A nanobody against an actinomycete DUF6881 domain

The surface this nanobody covers, on a DUF6881 domain-containing protein from Actinomycetes, is built from strands, loops and a little of a helix. It offers a hydrophobic patch, exposed backbone and several acidic side chains.

Target sequence: MTTRYYQRVRWLHDDPDDPVLLWAEVVDGWEVRKVDEFVDGHLVWADGEKESESTVLGTAPVPAPEEIAQKPQFLIKLVDRETFERVWQRALASGK

Starting nanobody: EVQLLESGGGEVQPGGSLRLSCAASGFLFLIVGMSWYRQAPGKQREWVSTIFARDKTDYAESVKGRFTISRDNAKNTLYLQMSSLRAEDTAVYYCAALKPGRGRGAARNPDAASYWGQGTLVTVKP

In silico complex, binder last:
Amino acid sequence: MTTRYYQRVRWLHDDPDDPVLLWAEVVDGWEVRKVDEFVDGHLVWADGEKESESTVLGTAPVPAPEEIAQKPQFLIKLVDRETFERVWQRALASGK
Amino acid sequence: EVQLLESGGGEVQPGGSLRLSCAASGFLFLIVGMSWYRQAPGKQREWVSTIFARDKTDYAESVKGRFTISRDNAKNTLYLQMSSLRAEDTAVYYCAALKPGRGRGAARNPDAASYWGQGTLVTVKP
């Protein structure tokens, strides 16, 4: 049985070199696609075979959404596939 | 909080082998790679090897063909299998976890690491 969901995590921090929104497709506990969104609005992406310059997929199982929600620096929402795909296509179109 | 604990260091003769381990625990979110670095006495810390998602690996030229990085996801443990050891491999070996937004090439710079272990000493006897 395959479990698939999509999440958006807002990461609260003050470092402009780190992403502020973390978009992920999670399959059986693992990131299989991701988009990192920075404060200036640029996007970087990874799918495990290819990536834009500044990001790669996570190398540990993704914590459950409720575990992420317990951390004060993270604001998590589950999103539908259509929402994730729009962000994914925007990231691919940006060339980065 | 992420905690990294290295083990497996020790003394070895030239040409010998050692396997280093690094047990990772804690809240393992936003970890995009696991690396080994080393620091010989009087030298700067240098990159040895990194493993990324889907077991994609990279190695410093000085260790290619002699060292193998791997991991066991069930144990959250990173390994470095070292063989054909030489005197210049003597160093404290550090396990490190990498944060997002740095790309694979950035791992070669120790500044890519967000979390560090305390290190384990490897001594290759003359």

Every structure and outcome here is computed, and none is measured. Residues are numbered sequentially along each chain, with no antibody numbering scheme.

Of the nanobody's three binding loops, CDR1 initially lays Phe27, Phe29 and Leu30 on the hydrophobic patch, CDR2 rests on target Val56 and Leu57, and CDR3 forms salt bridges with target Asp18 and Glu51. Each round edits the best design so far.

1. Problem: CDR3 Pro100 only grazes target Trp11, Asp18 and Asp36. Is this binder improved by p.Pro100Thr? Solution: It appears so; predicted binding improves, and the edit is kept. Thr100 hydrogen-bonds to target Lys34, Asp36 and Thr55. A compact side chain with a hydroxyl, able both to donate and to accept, probably suits this polar cluster better than proline's ring.

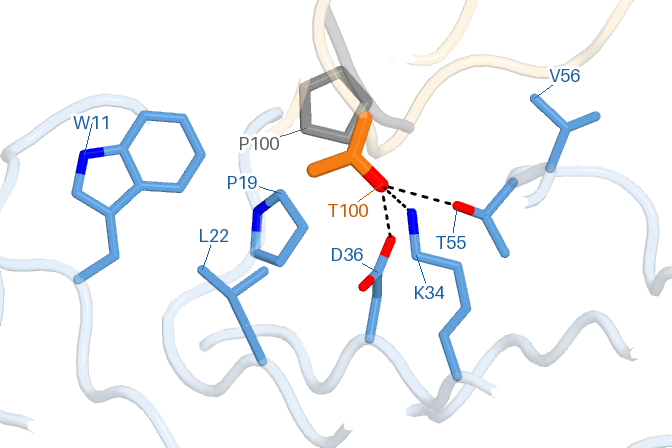
The p.Pro100Thr edit beside target Lys34, Asp36 and Thr55, with the old side chain gray, the new one orange and target residues blue. Dashes in these pictures mark polar contacts in a single prediction; the text goes by what most predictions agree on, which may be fewer bonds.

2. Problem: CDR3 Lys99 lies against target Trp11 and forms a salt bridge with target Asp18. Can you tell me whether the p.Lys99Tyr variant gains or loses affinity? Solution: It loses predicted affinity and is dropped. The nanobody docks differently, with Tyr99 against target Val62, Pro63 and Ile68. The lost charge pair may have helped to anchor the earlier pose.

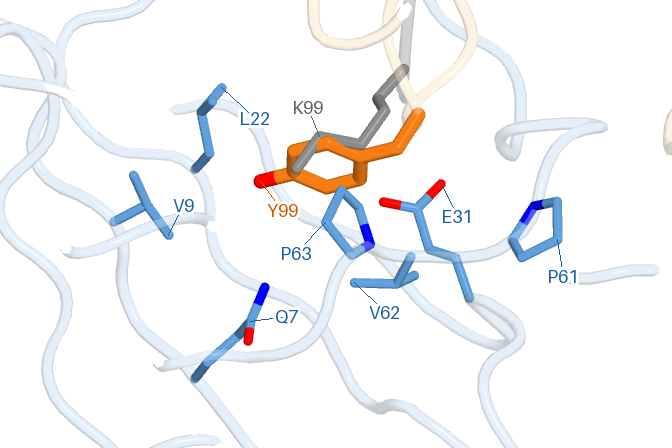
The p.Lys99Tyr edit near target Val62 and Pro63, with the old binder superposed on the new pose.

3. Problem: In CDR1, Phe29 nestles among target Val9, Leu22, Pro63, Ile68 and Phe74, while the binder's Ile31 hydrogen-bonds through its backbone to target Thr59. Does p.Phe29Tyr/p.Ile31Val make this binder stickier? Solution: No, it is predicted to be about equally sticky, and neither edit is kept. Both positions retain their partners, plausibly because one remains aromatic and the other branched and hydrophobic.

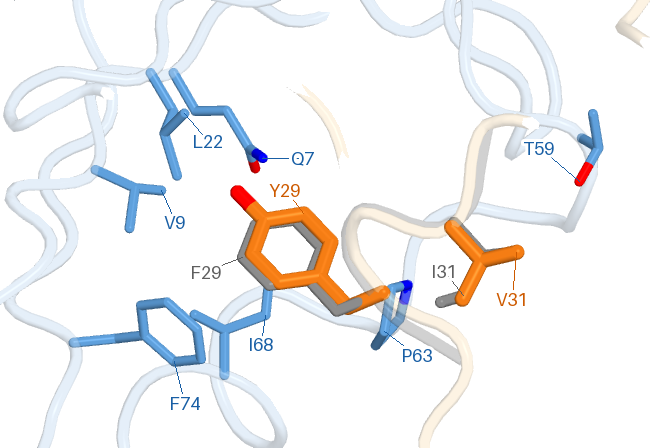
The p.Phe29Tyr/p.Ile31Val edits among target Val9, Leu22, Thr59, Pro63, Ile68 and Phe74.

4. Problem: CDR1 Leu30 contacts target Trp11, Leu22 and Phe74, and CDR3 Gly103 brushes target Glu53, Ser54 and Thr55. Does p.Leu30Phe/p.Gly103Tyr leave binding intact? Solution: No, it severely impairs predicted binding, and we discard it. No reliable docking emerges, so there are no new contacts to read. Either added ring might crowd the interface, but we cannot assign the blame.

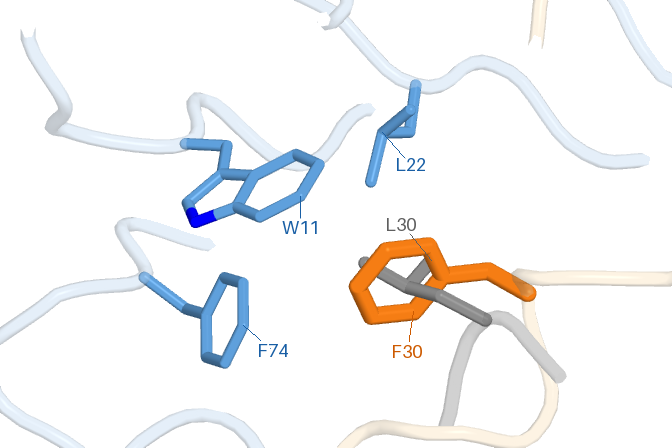
The p.Leu30Phe edit with target Trp11, Leu22 and Phe74.

5. Problem: CDR1 Gly33 scarcely reaches target Thr59. Is binding diminished in the p.Gly33Ile variant? Solution: No, predicted binding is about the same, and the edit is left behind. Ile33 meets target Val56, but binder Arg104 shifts off that valine, and binder Leu28 and Leu30 each lose some packing. The gains and losses may simply cancel.

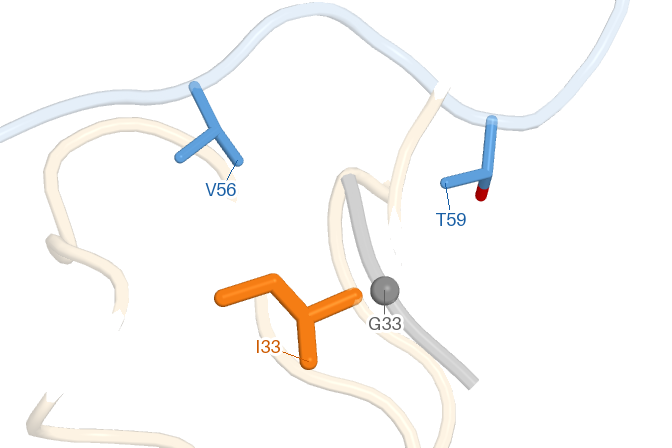
The p.Gly33Ile edit beside target Val56 and Thr59.

6. Problem: CDR1 Phe29 still occupies the hydrophobic patch, and CDR2 Lys56 hydrogen-bonds to the backbone of target Gly48. Is this binder improved by p.Phe29Tyr/p.Lys56Asp? Solution: It appears so; modelled binding improves, and both edits go forward. Tyr29 keeps the old ring's partners except target Leu22, while Asp56 finds no lasting partner. An acid might be more welcome than a lysine near target Lys50, but these contacts do not explain the gain, and neither edit is tested alone.

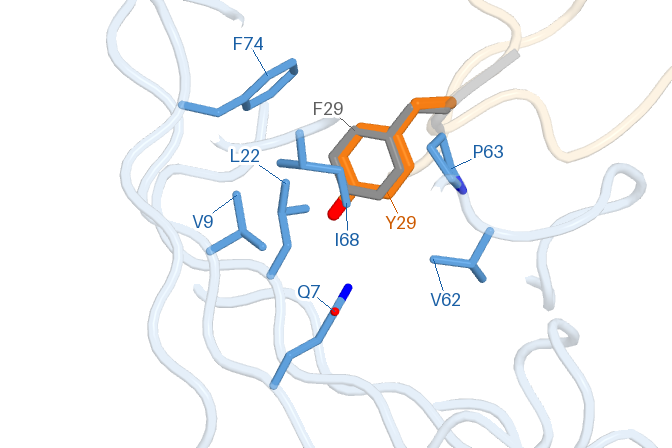
The p.Phe29Tyr edit among target Val9, Pro63, Ile68 and Phe74.

7. Problem: CDR1 Ile31 pairs backbone to backbone with target Thr59, and CDR3 Thr100 hydrogen-bonds to target Lys34, Asp36 and Thr55. Does the p.Ile31Tyr/p.Thr100Ala variant gain or lose affinity? Solution: It loses a great deal of predicted affinity and is dropped. Tyr31 preserves the backbone bond, but Ala100 holds on to nothing, and binder Val32 and Phe52 lose packing. The missing hydroxyl, the bulky ring or both could be responsible.

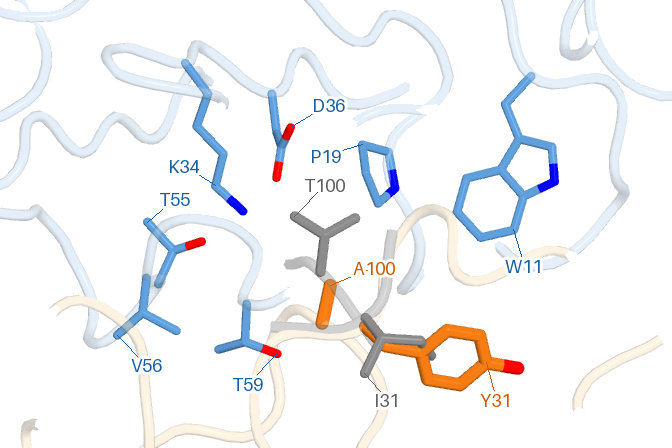
The p.Ile31Tyr/p.Thr100Ala edits with target Lys34, Asp36, Thr55 and Thr59.

8. Problem: The backbone of CDR3 Gly101 hydrogen-bonds to target Asp36 and Thr55. Does p.Gly101Leu make this binder stickier? Solution: No, it is computed to be less sticky, so glycine stays. Leu101 merely skims target Ser54 and Thr55, and binder Thr100 loses its bonds to target Lys34 and Asp36. A side chain here probably stops the loop from lying close to the target.

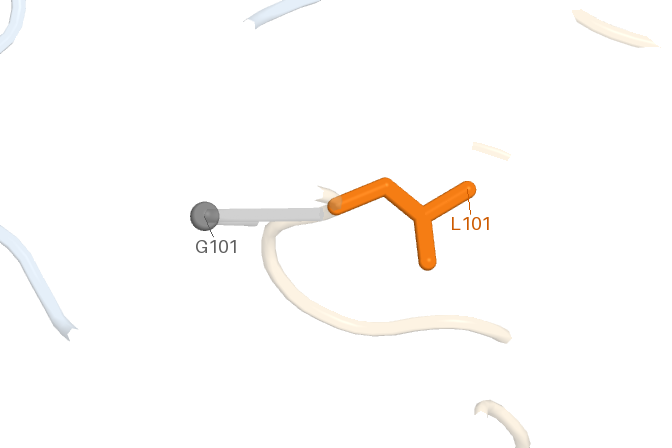
The p.Gly101Leu edit, with the old binder superposed on the new pose and no target residue near enough to draw.

9. Problem: Return to CDR3 Thr100 and its hydrogen bonds to target Lys34, Asp36 and Thr55. Does p.Thr100Arg leave binding intact? Solution: Yes, predicted binding is essentially untouched, and we stay with threonine. Arg100 leans on target Leu22 and forms salt bridges with target Glu31 and Asp36. It also brings its positive charge close to target Lys34, which may offset those attractions.

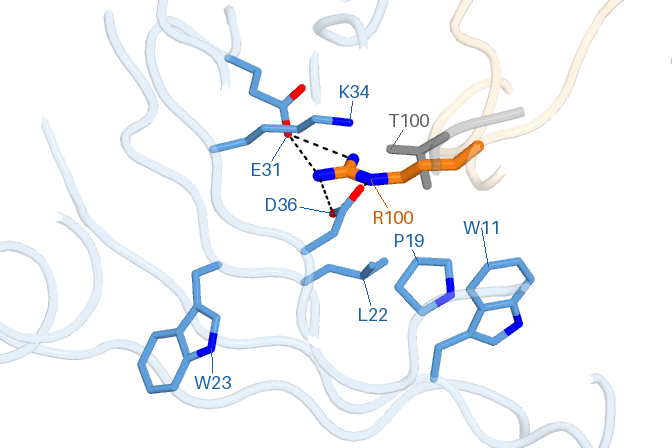
The p.Thr100Arg edit among target Leu22, Glu31, Lys34 and Asp36.

10. Problem: CDR2 Phe52 rests on target Val56, and CDR3 Lys99 engages target Trp11 and Asp18. Is binding diminished in the p.Phe52Asn/p.Lys99Tyr variant? Solution: Yes, modelled binding is diminished, and the pair is set aside. Asn52 still touches target Val56 and Tyr99 still touches target Trp11, but the lysine's salt bridge is gone. That echoes round 2, although shrinking binder residue 52 may also contribute.

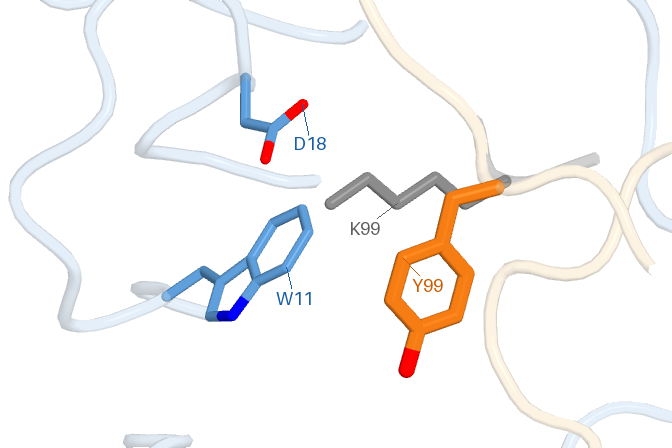
The p.Lys99Tyr edit beside target Trp11 and Asp18.

11. Problem: CDR3 Ala113 has no persistent contact with the target. Is this binder improved by p.Ala113Leu? Solution: It appears so; predicted binding improves, and the edit is kept. Leu113 has no regular partner either, while target Leu22 trades binder Leu30 for binder Tyr29. An indirect effect on loop shape is possible, but the contacts leave the gain unexplained.

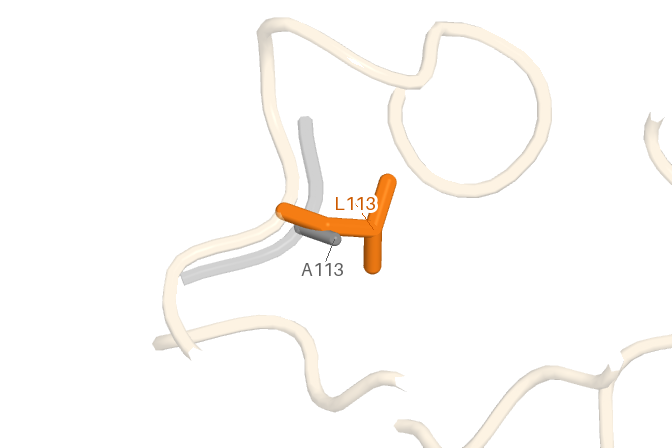
The p.Ala113Leu edit, with no target residue near enough to draw.

12. Problem: CDR1 Tyr29 contacts target Val9, Leu22, Val62, Pro63, Ile68 and Phe74, and CDR1 Val32 covers target Val56, Leu57 and Gly58. Can you tell me whether p.Tyr29Glu/p.Val32Gly gains or loses affinity? Solution: Predicted affinity falls sharply, and both edits are dropped. Glu29 keeps only target Pro63 and adds a salt bridge to target Lys71, while Gly32 hardly reaches the surface. The new charge pair apparently cannot repay the packing lost across both positions.

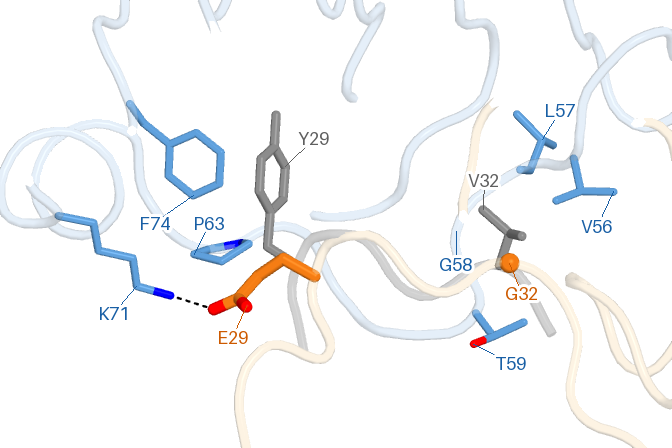
The p.Tyr29Glu/p.Val32Gly edits with target Val56, Leu57, Pro63 and Lys71.

13. Problem: CDR3 Thr100 remains bonded to target Lys34, Asp36 and Thr55. Does p.Thr100Leu make this binder stickier? Solution: No, it is predicted to be far less sticky, and we discard it. Leu100 presses against target Pro19, Leu22 and Asp36 without hydrogen bonding. Binder Gly101 loses its bond to target Asp36, and binder Lys99 its salt bridge. Leucine probably covers a charged group without satisfying it and unsettles the loop.

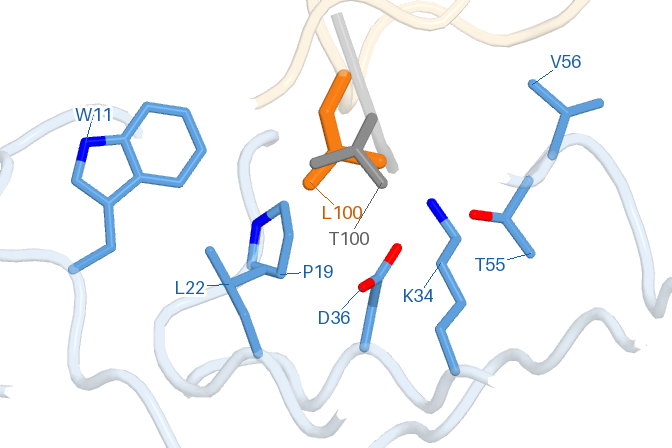
The p.Thr100Leu edit among target Pro19, Leu22, Lys34 and Asp36.

14. Problem: Take the same CDR3 threonine, with the same polar partners. Does p.Thr100His leave binding intact? Solution: No, it greatly impairs computed binding, so threonine stays. His100 does hydrogen-bond to target Lys34 and Asp36, and it touches target Pro19 and Leu22. However, binder Gly101 loses its backbone bonds to target Asp36 and Thr55. The rigid ring may displace its neighbour in a way that flexible arginine avoids.

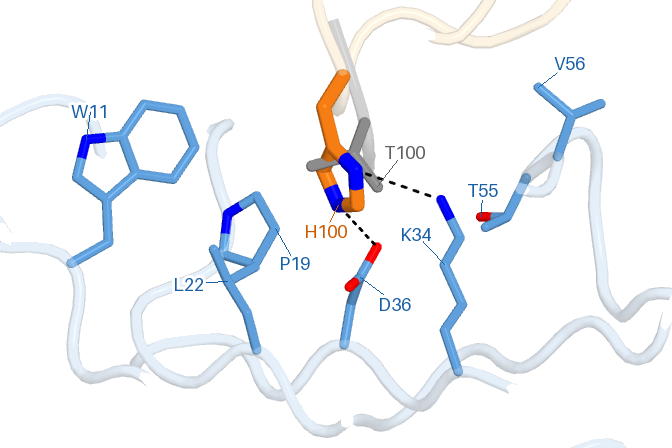
The p.Thr100His edit with target Pro19, Leu22, Lys34, Asp36 and Thr55.

15. Problem: CDR3 Arg104 forms a salt bridge with target Glu51. Is binding diminished in the p.Arg104Asn variant? Solution: Yes, predicted binding is diminished, and arginine stays. Asn104 hydrogen-bonds to the same glutamate, but a short, neutral amide is probably a poorer match for this acidic loop than a long, positive side chain.

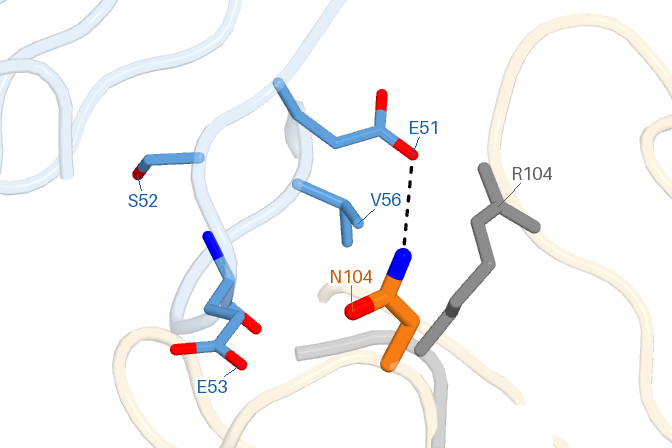
The p.Arg104Asn edit beside target Glu51, Ser52 and Glu53.

16. Problem: CDR1 Ile31 holds target Thr59 through a bond between their backbones. Is this binder improved by p.Ile31Lys? Solution: It appears not; modelled binding worsens greatly, and the edit is dropped. Lys31 retains the backbone bond, while binder Thr100 loses its bond to target Thr55. So small a change hardly explains so large a loss. Perhaps a branched hydrophobic side chain supports CDR1, which would fit valine's being tolerated in round 3.

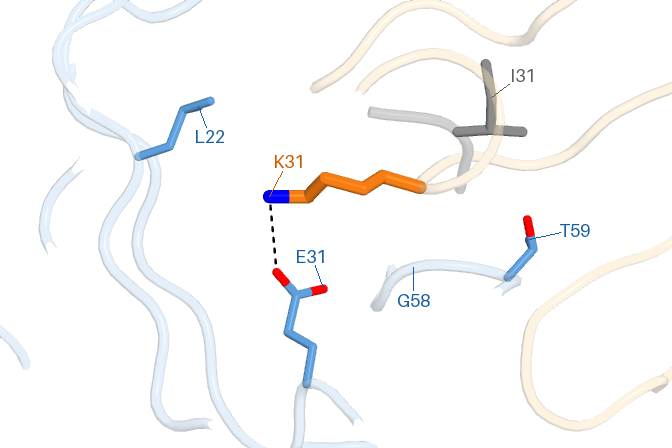
The p.Ile31Lys edit near target Leu22, Glu31, Gly58 and Thr59.

17. Problem: CDR1 Tyr29 spans the hydrophobic patch, from target Val9 and Leu22 to Pro63, Ile68 and Phe74. Does the p.Tyr29Pro variant gain or lose affinity? Solution: It loses predicted affinity, and tyrosine stays. Pro29 reaches only target Pro63, and binder Phe27 parts from target Lys71. Proline is likely too small to fill the space that an aromatic ring occupies.

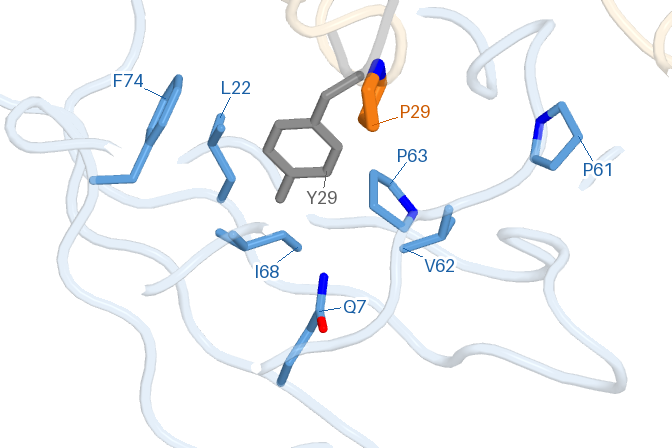
The p.Tyr29Pro edit among target Leu22, Pro63, Ile68 and Phe74.

18. Problem: CDR3 Gly103 passes lightly over the target loop from Glu53 to Val56. Does p.Gly103His make this binder stickier? Solution: Yes, it is predicted to be stickier, and the edit is kept. His103 lies against target Ser54, and their backbones hydrogen-bond. Target Thr55 gains a bond to the backbone of binder Arg102 and loses one to binder Thr100. Histidine may steady the two loops side by side. Tyrosine here, in round 4, came with another edit and so offers no clean comparison.

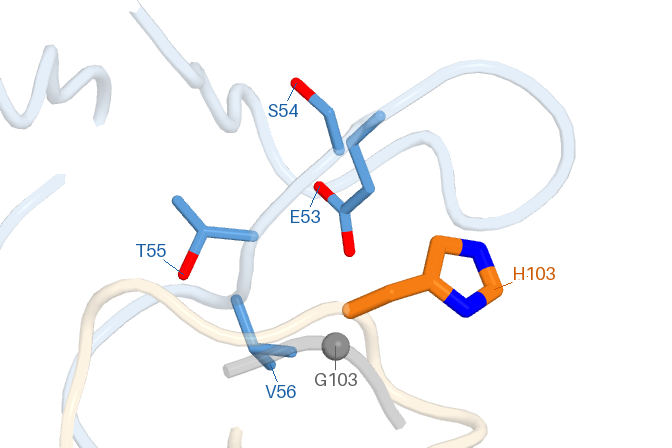
The p.Gly103His edit beside target Glu53, Ser54, Thr55 and Val56.

19. Problem: CDR3 Gly101 still bonds through its backbone to target Asp36 and Thr55. Does p.Gly101Phe leave binding intact? Solution: No, it severely impairs predicted binding and is dropped. Phe101 makes only glancing contact with target Ser54 and Thr55, and binder Thr100 loses its bond to target Asp36. As with leucine, there seems to be no room for a bulky side chain.

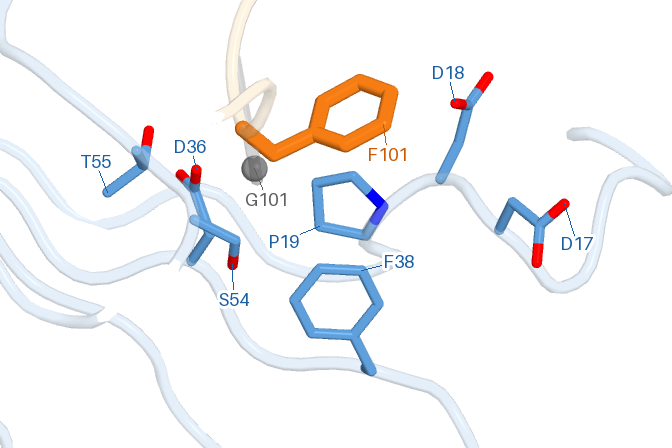
The p.Gly101Phe edit near target Asp36, Phe38, Ser54 and Thr55.

The best design overall comes from round 18. It carries p.Phe29Tyr/p.Lys56Asp/p.Pro100Thr/p.Gly103His/p.Ala113Leu and is predicted to bind far better than the starting nanobody, with a confidently modelled interface.

Final nanobody: EVQLLESGGGEVQPGGSLRLSCAASGFLYLIVGMSWYRQAPGKQREWVSTIFARDDTDYAESVKGRFTISRDNAKNTLYLQMSSLRAEDTAVYYCAALKTGRHRGAARNPDALSYWGQGTLVTVKP

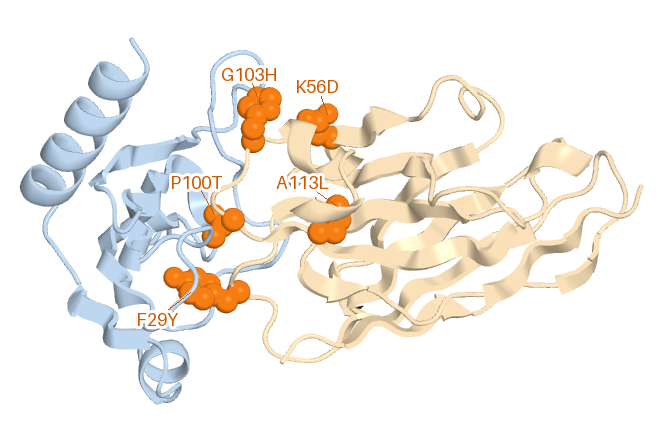
The final complex, with the target pale blue, the binder pale orange and the side chains that differ from the start as orange spheres.

What, then, does this target want from a binder? In CDR1, the predictions favor hydrophobic cover for the patch around target Pro63, Ile68 and Phe74, supplied by binder Phe27, Leu30 and an aromatic ring at 29. They also favor a branched hydrophobic residue at binder position 31, whose backbone pairs with target Thr59. Binder Val32, Phe52 and Ala53 cover target Val56 and Leu57.

In CDR3, the predictions favor a close polar fit: threonine at 100 against target Lys34 and Asp36, with arginine tolerated, glycine at 101, and histidine at 103 against target Ser54. Positive side chains flank this stretch, with binder Lys99 and Arg102 meeting target Asp18, and binder Arg104 meeting target Glu51 or, in the final model, Glu53. Binder Leu113 is favored without touching the target. Binder Asp56 ends up in a salt bridge with target Lys50, though its own contribution is untested.

The predictions disfavor bulk at binder position 101, leucine or histidine at 100, lysine at 31, loss of the aromatic ring at 29, and loss of positive charge at 99 or 104. Above all, they warn against side chains that gain contacts at the cost of the backbone bonds made by binder Gly101.